The target was the Mor transcription activator domain-containing protein from Betaproteobacteria.

Target sequence: MMMTTENRKKQGPIRKSGPELLSHFCAVVADRLEKNGQTAKQASEIALGIMEYLRKEFGGQNVYFPMGITQSNEAKAIEILDKFYAGTTVQDLAYEYQYSIQWVYRIIADERARRRQEREEDKEAKRAKEHERWSRENY

Starting nanobody, numbered sequentially along the chain: QLQLVESGGGLVQAGGSMRLSCAASRNIIDDAIGWHRQAPGKQRELVAKIPDDRTYYADSVKGRFTISRDNTKNTVYLQMNSLKVEDTAVYYCAAEDFTEDREYWGQGTQVTVSS

The predicted pose of the binder on its target:
Amino acid sequence: MMMTTENRKKQGPIRKSGPELLSHFCAVVADRLEKNGQTAKQASEIALGIMEYLRKEFGGQNVYFPMGITQSNEAKAIEILDKFYAGTTVQDLAYEYQYSIQWVYRIIADERARRRQEREEDKEAKRAKEHERWSRENY
Amino acid sequence: QLQLVESGGGLVQAGGSMRLSCAASRNIIDDAIGWHRQAPGKQRELVAKIPDDRTYYADSVKGRFTISRDNTKNTVYLQMNSLKVEDTAVYYCAAEDFTEDREYWGQGTQVTVSS
């Protein structure tokens, strides 16, 4: 199931010109900052600065916004891997999280690789400690 | 490409033991391997999984079945003890290939537990 392309097309009904989109983003950012305790003036200044940075860095580029990106994507990756190890299939995970099957494979593969590297580093540290003990005992 | 070949199935009396083998056509150190089963008239279910150095077991087989891996032989095993008539099924070996982002299945081996 290819969720990425489908999600992108479903976002198409909200069509704004570039200036309208930036204005909307700026208003949303400012609103959230005010609700988090900033004054209206501070929130507006911060939001405008963020939008100027985005315009400078990404202006003129085709940028894909994947549907379903959240501020807890790292936590979701850990959760997905834990469920995979607990028996949930890749297909069921794709359905549950509304991700493509390919994206779930990439999430799991990346986290498996990270944990494998950590285990190898732990083994190297353990062998180094054993070698140091041996060297002390035989000098 | 990955080929998986199951072996070790057959007929066994209730309370008996049996070991299934899943031979892979290549190194499987990076693959997540599992055993599934399908009883007549039922949906296929995951029985046990060894995604790397951890294992998972379905509640119905915990304490009776043990999955293990011998990477030097490219083989995954399912040791089945205290077998019950309810364990009668075709058992399939399956692999999740994280290089090609796809799954592979064996042809299945029949396990029949007689009372």
């Amino acid at each position: 199931m290819m969720m990425t392309t489908e999600n992108r097309k479903k976002q198409g009904p909200i069509r704004k010109s570039g200036p309208e989109l930036l204005s909307h983003f700026c208003a949303v950012v400012a609103d959230r900052l005010e609700k988090n305790g900033q004054t209206a003036k501070q929130a507006s200044e911060i939001a405008l600065g963020i939008m100027e940075y985005l315009r400078k860095e990404f202006g003129g580029q085709n940028v894909y916004f994947p549907m379903g990106i959240t501020q807890s994507n790292e936590a979701k990756a850990i959760e997905i891997l834990d469920k995979f190890y607990a028996g949930t299939t890749v297909q069921d995970l794709a359905y549950e999280y509304q991700y493509s099957i390919q994206w779930v494979y990439r999430i799991i593969a990346d986290e498996r690789a990270r944990r494998r590297q950590e285990r190898e580093e732990d083994k190297e540290a353990k062998r180094a400690k054993e070698h140091e003990r041996w060297s002390r005992e035989n000098y | 490409q990955l080929q998986l070949v199951e072996s070790g199935g057959g007929l066994v009396q209730a309370g008996g033991s049996m070991r299934l083998s899943c031979a892979a056509s290549r190194n499987i150190i990076d693959d997540a391997i599992g055993w599934h089963r399908q009883a007549p008239g039922k949906q296929r279910e995951l029985v046990a999984k060894i995604p790397d150095d951890r294992t998972y077991y379905a509640d119905s087989v915990k304490g009776r079945f043990t999955i293990s891996r011998d990477n030097t032989k490219n083989t995954v095993y399912l040791q089945m003890n205290s077998l019950k008539v309810e364990d009668t099924a075709v058992y399939y070996c399956a692999a999740e290939d994280f290089t090609e982002d796809r799954e592979y299945w064996g042809q299945g081996t029949q396990v029949t537990v007689s009372s």

All structures and outcomes described here were predicted by computation and assessed at the binding interface, not measured.

## Mutant 1: Tyr56

Against the target, the nanobody with phenylalanine in place of Tyr56 was predicted to perform on a par with the starting design, which remained the current lead. Either ring at this CDR2 position lay against the target's loop residue Gly87 and the neighbouring Ala86. The tyrosine hydroxyl therefore appeared dispensable.

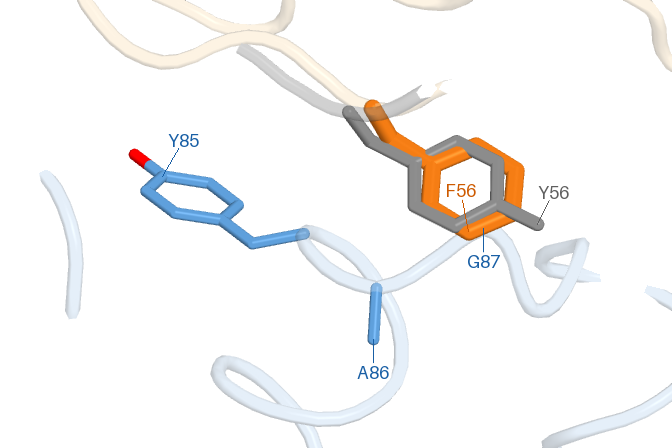
Phenylalanine (orange) in place of Tyr56 (gray), with target residues Tyr85, Ala86 and Gly87 in blue. Each close-up shows one of several predicted models, with close polar atoms joined by dashes; the description keeps to bonds found in a majority of the models.

## Mutant 2: Asp101

Alanine in place of Asp101 was examined in CDR3. Predicted binding was essentially unaffected, and the mutation was not kept. Alanine still touched the target's Gln102 and Tyr105, but lost a backbone hydrogen bond to Gln102 and both packing and a salt bridge with Arg106. The binder's Phe98 also lost its backbone hydrogen bond to that arginine. These polar contacts apparently added little net stability.

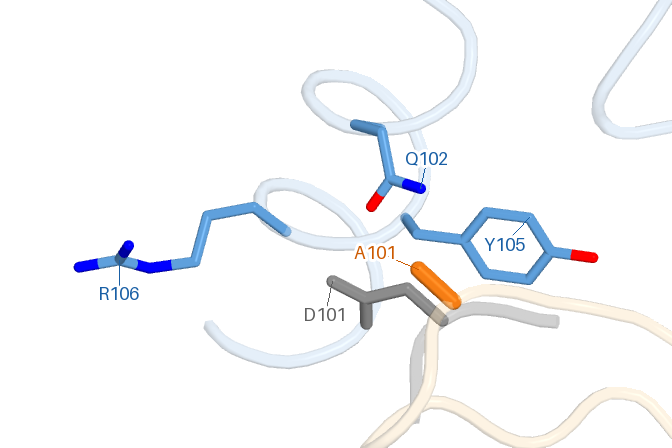
Alanine in place of Asp101, beside target Gln102, Tyr105 and Arg106.

## Mutant 3: Asp30 and Tyr56

Glutamate in place of Asp30, with asparagine in place of Tyr56, was expected to weaken the complex greatly. In the current lead, Asp30 of CDR1 made a backbone hydrogen bond to the target's Arg112, while Tyr56 covered target Ala86 and Gly87. The mutant could not be placed reliably. Loss of the ring was a plausible cause, although the longer acid may also have contributed.

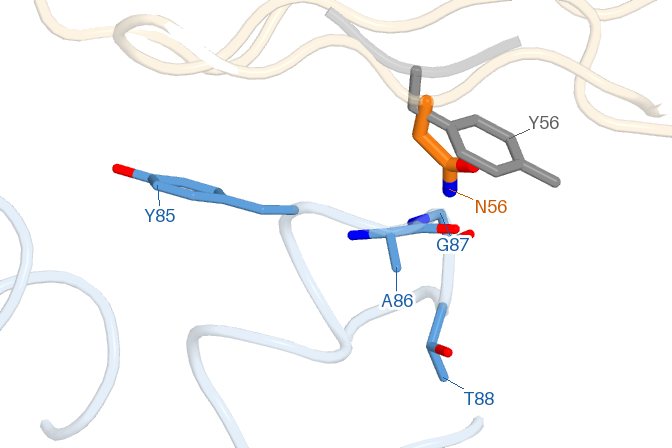
Asparagine in place of Tyr56, overlaid on the earlier pose beside target Tyr85 to Thr88.

## Mutant 4: Asp30 and Lys49

The form with tyrosine in place of Asp30 and phenylalanine in place of Lys49 was predicted to perform far worse than the current lead. Lys49, in CDR2, had rested on the target's Phe84 and hydrogen-bonded to the backbone of Phe84 and Thr88. A phenyl ring cannot donate such bonds, but without a dependable model the loss could not be assigned to either mutation.

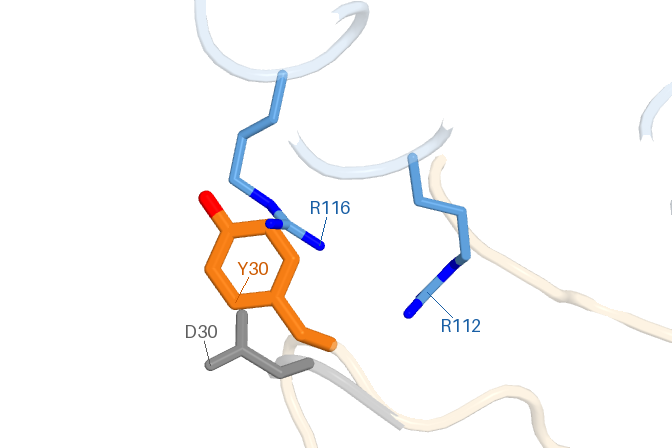
Tyrosine in place of Asp30, overlaid on the earlier pose beside target Arg112 and Arg116.

## Mutant 5: Arg102

Tyrosine in place of Arg102 was examined alone, and predicted binding was sharply diminished. This CDR3 arginine had only grazed the target's Tyr105, and the mutant's placement was uncertain, so the contacts did not explain the result. One possibility was that arginine helped shape the binder's own loop.

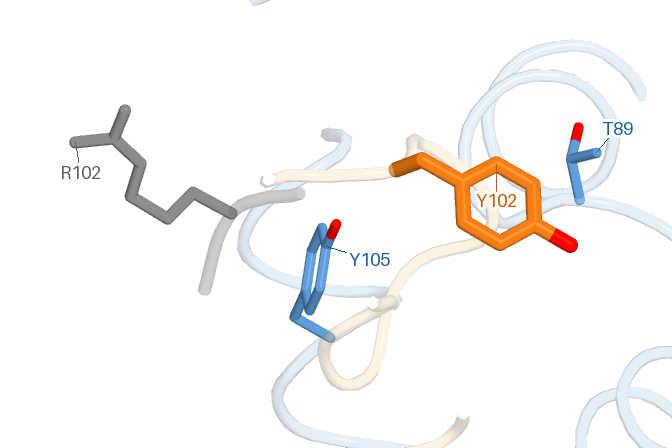
Tyrosine in place of Arg102, overlaid on the earlier pose beside target Thr89 and Tyr105.

## Mutant 6: Lys49 and Asp52

Serine in place of Lys49 and leucine in place of Asp52 were together expected to weaken the complex severely. The original CDR2 residues had hydrogen-bonded to the target, Lys49 to its backbone and Asp52 to Tyr85. No trustworthy structure emerged, but serine may have been too short to stand in for lysine, and leucine's side chain offered no polar group.

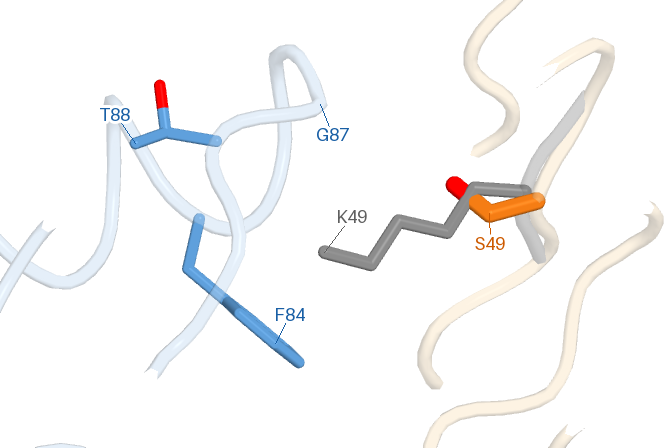
Serine in place of Lys49, overlaid on the earlier pose beside target Phe84, Gly87 and Thr88.

## Mutant 7: Pro51 and Arg102

With phenylalanine in place of Pro51 and tryptophan in place of Arg102, the binder was predicted to fare far worse than the current lead. Pro51 of CDR2 had sat against the target's Phe84 and Tyr85, with a backbone hydrogen bond to Arg112. The new contacts were unresolved. A large ring might have crowded that site, although replacing the binder's Arg102 had already proved costly by itself.

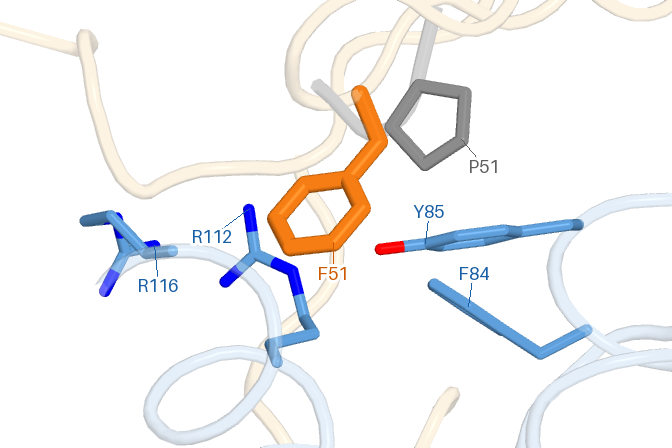
Phenylalanine in place of Pro51, overlaid on the earlier pose beside target Phe84, Tyr85, Arg112 and Arg116.

## Mutant 8: Phe98 and Arg102

Leucine in place of Phe98 was examined with glutamate in place of Arg102. Computed binding fell steeply. In CDR3, Phe98 had lain among the target's Phe84, Tyr105, Ile108, Ala109 and Arg112, a helical surface suited to a broad hydrophobic ring. The mutant had no well-defined binding mode, and the smaller leucine, the charge reversal or both could have been responsible.

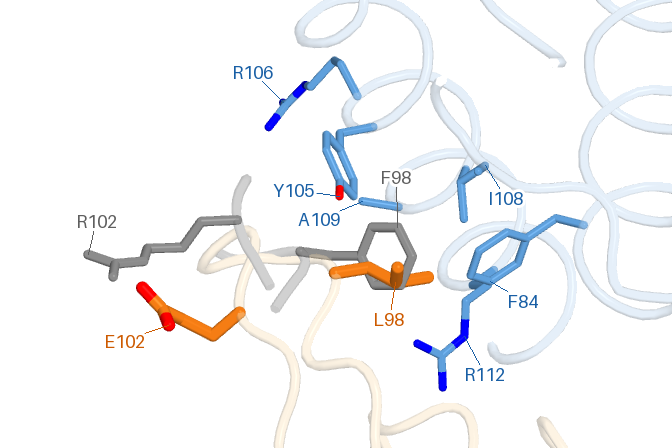
Leucine in place of Phe98 and glutamate in place of Arg102, with target residues including Phe84, Tyr105 and Ile108.

## Mutant 9: Tyr56 and Asp101

Aspartate in place of Tyr56, with phenylalanine in place of Asp101, was expected to weaken the complex. The pair removed the ring covering target Ala86 and Gly87 and the acid paired with target Arg106, leaving the new arrangement in doubt. Since that acid had been dispensable in mutant 2, suspicion fell on the change at position 56 or the added bulk at 101.

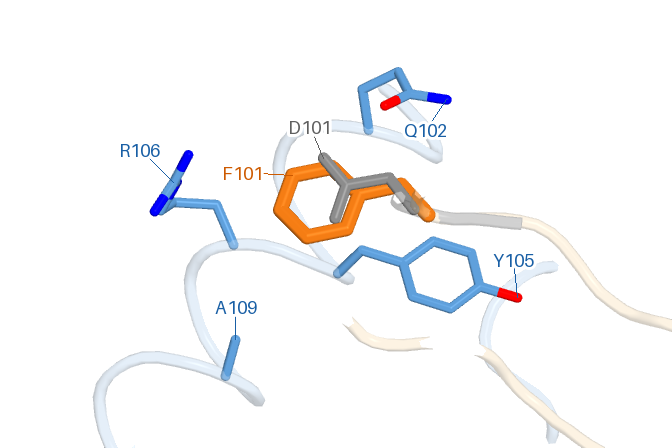
Phenylalanine in place of Asp101, beside target Gln102, Tyr105, Arg106 and Ala109.

## Mutant 10: Phe98

Against the target, the form with methionine in place of Phe98 was predicted to perform far worse than the current lead. Its contacts could not be modelled reliably, but this mutation isolated the position. Methionine is hydrophobic yet flexible, which suggested that the surface around target Phe84, Tyr105 and Ile108 required the shape of a flat, rigid ring as well as nonpolar character.

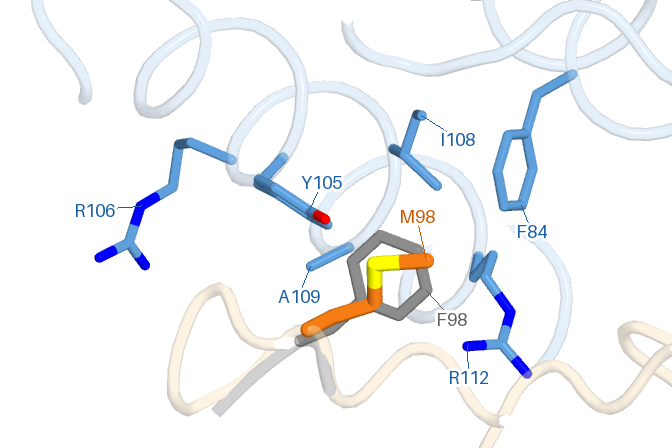
Methionine in place of Phe98, among target Phe84, Tyr105, Arg106, Ile108, Ala109 and Arg112.

## Mutant 11: Lys49 and Tyr56

Arginine was examined in place of both Lys49 and Tyr56, and predicted binding was greatly diminished. The original residues had engaged the same short stretch of target, from Phe84 to Thr88. Two bulky cations there might have crowded or repelled each other, though the model was too uncertain to show this.

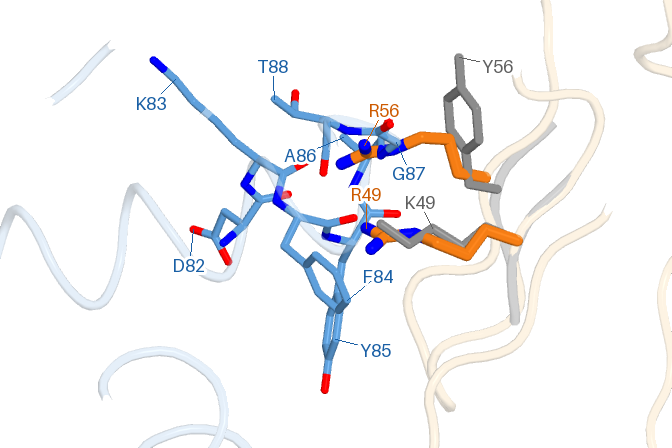
Arginine in place of Lys49 and Tyr56, overlaid on the earlier pose beside target Asp82 to Thr88.

## Mutant 12: Glu96

Aspartate in place of Glu96 was expected to strengthen the complex, and this mutant became the current lead. Like glutamate, the new CDR3 residue lay against the target's Phe84 and Tyr105 and hydrogen-bonded to Tyr105. Elsewhere, the binder's Pro51 lost contact with Phe84. No new interaction accounted for the gain, but an acid shorter by one methylene may have sacrificed less freedom in making the same bond.

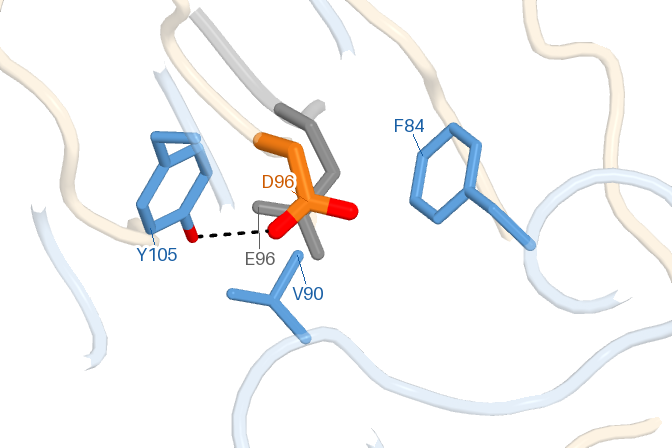
Aspartate in place of Glu96, beside target Phe84, Val90 and Tyr105.

## Mutant 13: Lys49 and Asp101

The form with glutamine in place of Lys49 and leucine in place of Asp101 was predicted to outperform the current lead, and both mutations were carried forward. Gln49 stayed against the target's Phe84 but lacked lysine's hydrogen bond to its backbone. Asp101 had touched target Gln102 and Tyr105 and formed a salt bridge with Arg106, whereas leucine nestled against Tyr105 and Arg106.

The binder's Asp52 gained a salt bridge to target Arg112, while its Phe98 and Glu103 lost backbone hydrogen bonds to target Arg106 and Tyr105, respectively. Nonpolar packing and the new ion pair may have outweighed these losses, but neither mutation could be credited alone.

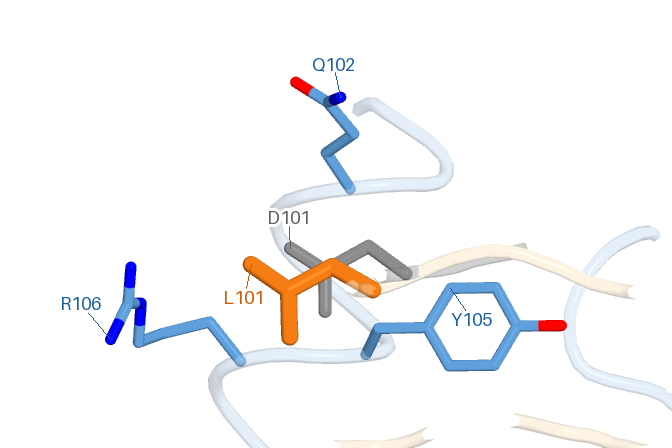
Leucine in place of Asp101, beside target Gln102, Tyr105 and Arg106.

## Mutant 14: Tyr56 and Arg102

Aspartate in place of Tyr56 was examined with methionine in place of Arg102. Predicted binding dropped far below that of the current lead. Where tyrosine had covered the target's Ala86 and Gly87, aspartate merely brushed Tyr85 and Ala86. Methionine, like arginine, scarcely reached target Tyr105.

The binder's Gln49 exchanged its packing against target Phe84 for a hydrogen bond to the Tyr85 backbone, and its Leu101 lost contact with target Arg106. A new salt bridge from binder Asp53 to target Arg119 apparently could not compensate. Lost packing offered one explanation, but both mutations remained suspect.

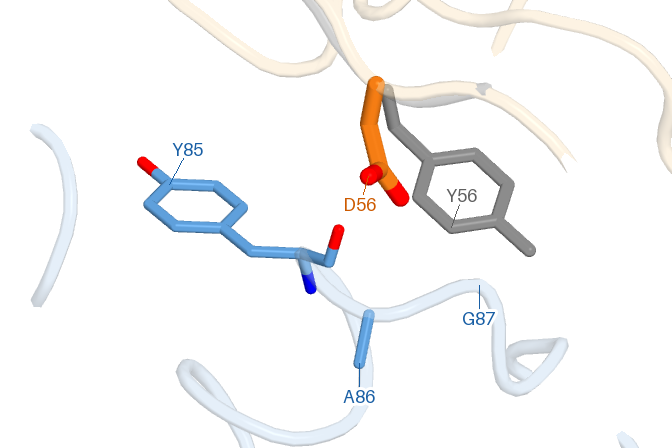
Aspartate in place of Tyr56, with the earlier binder overlaid on the new pose beside target Tyr85, Ala86 and Gly87.

## Mutant 15: Ala32 and Pro51

Asparagine in place of Ala32, with glycine in place of Pro51, was expected to strengthen the complex, and this mutant became the current lead. In CDR1, Asn32 kept alanine's contact with the target's Phe84. Gly51 gave up proline's backbone hydrogen bond to target Arg112 and most of its contact with Tyr85.

The gains lay elsewhere. The binder's Asp30 formed salt bridges with target Arg112 and Arg116, and its Gln49 traded packing against target Phe84 for a hydrogen bond to that residue's backbone. Glycine's flexibility may have let the loops settle differently, although asparagine's contribution could not be separated.

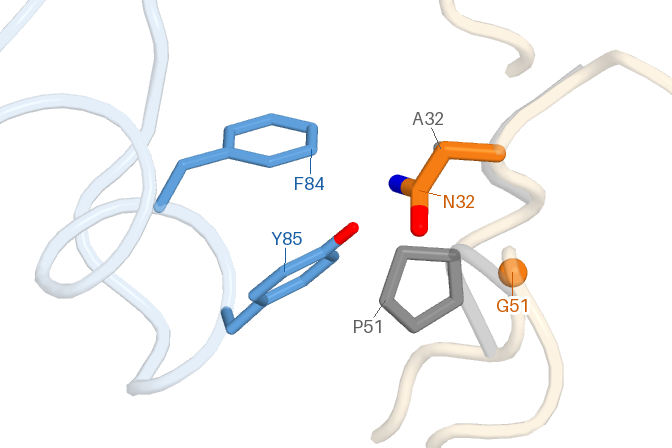
Glycine in place of Pro51 and asparagine in place of Ala32, beside target Phe84 and Tyr85.

## Mutant 16: Gln49 and Glu103

With lysine in place of Gln49 and glutamine in place of Glu103, the binder was predicted to perform about as well as the current lead, and neither mutation was kept. Lysine preserved the hydrogen bond to the backbone of target Phe84 and added packing against that residue. In CDR3, Gln103 hydrogen-bonded to target Gln91 as glutamate had. Hydrogen bonding seemed to matter more than charge at these sites, unless opposing effects had cancelled.

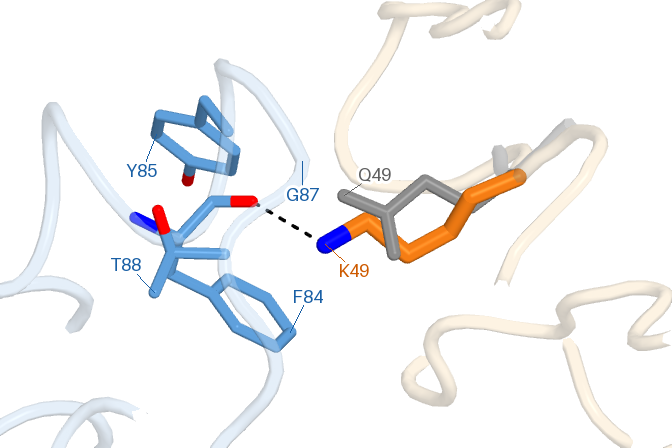
Lysine in place of Gln49, beside target Phe84, Tyr85, Gly87 and Thr88.

## The resulting design and the target's preferences

Mutant 15 was the best design overall, with a confidently modelled interface and predicted binding far better than that of the start. It carried asparagine in place of Ala32, glutamine in place of Lys49, glycine in place of Pro51, aspartate in place of Glu96 and leucine in place of Asp101.

Final sequence: QLQLVESGGGLVQAGGSMRLSCAASRNIIDDNIGWHRQAPGKQRELVAQIGDDRTYYADSVKGRFTISRDNTKNTVYLQMNSLKVEDTAVYYCAADDFTELREYWGQGTQVTVSS

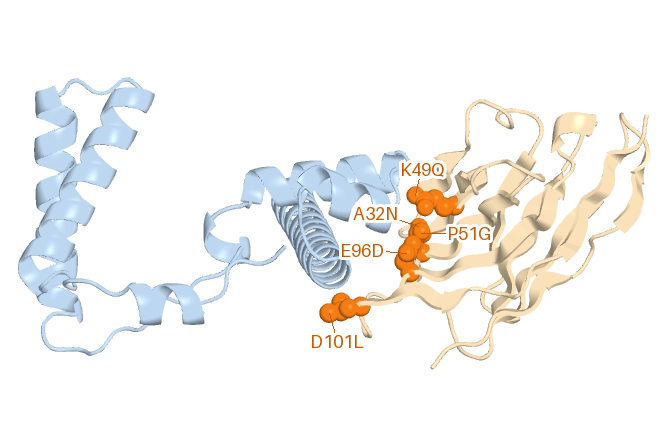
The whole final complex, with the target pale blue, the binder pale orange and side chains that differ from the start as orange spheres.

The predictions favored a binder centred on the target's Phe84 and Tyr105, met by phenylalanine at binder position 98 and the short acid aspartate at 96. They also favored an aromatic ring at 56 over target Ala86 and Gly87, and aspartates at 30 and 52 facing the target's basic patch of Arg112 and Arg116. Glutamine or lysine at 49 supplied a hydrogen-bond donor for the target backbone. Leucine at 101 was favored together with glutamine at 49, as was glycine at 51 with asparagine at 32, while negative charge seemed optional at 101 and 103.

The clearest changes to avoid were methionine at binder position 98 and tyrosine at 102, each costly alone. Nonaromatic residues at 56, phenylalanine at 51 and replacements of Asp30 or Asp52 were also disfavored, though tested only in pairs. Every mutant lacking Arg102 was predicted to bind far worse, so the predictions favored keeping this arginine despite its slight contact with the target.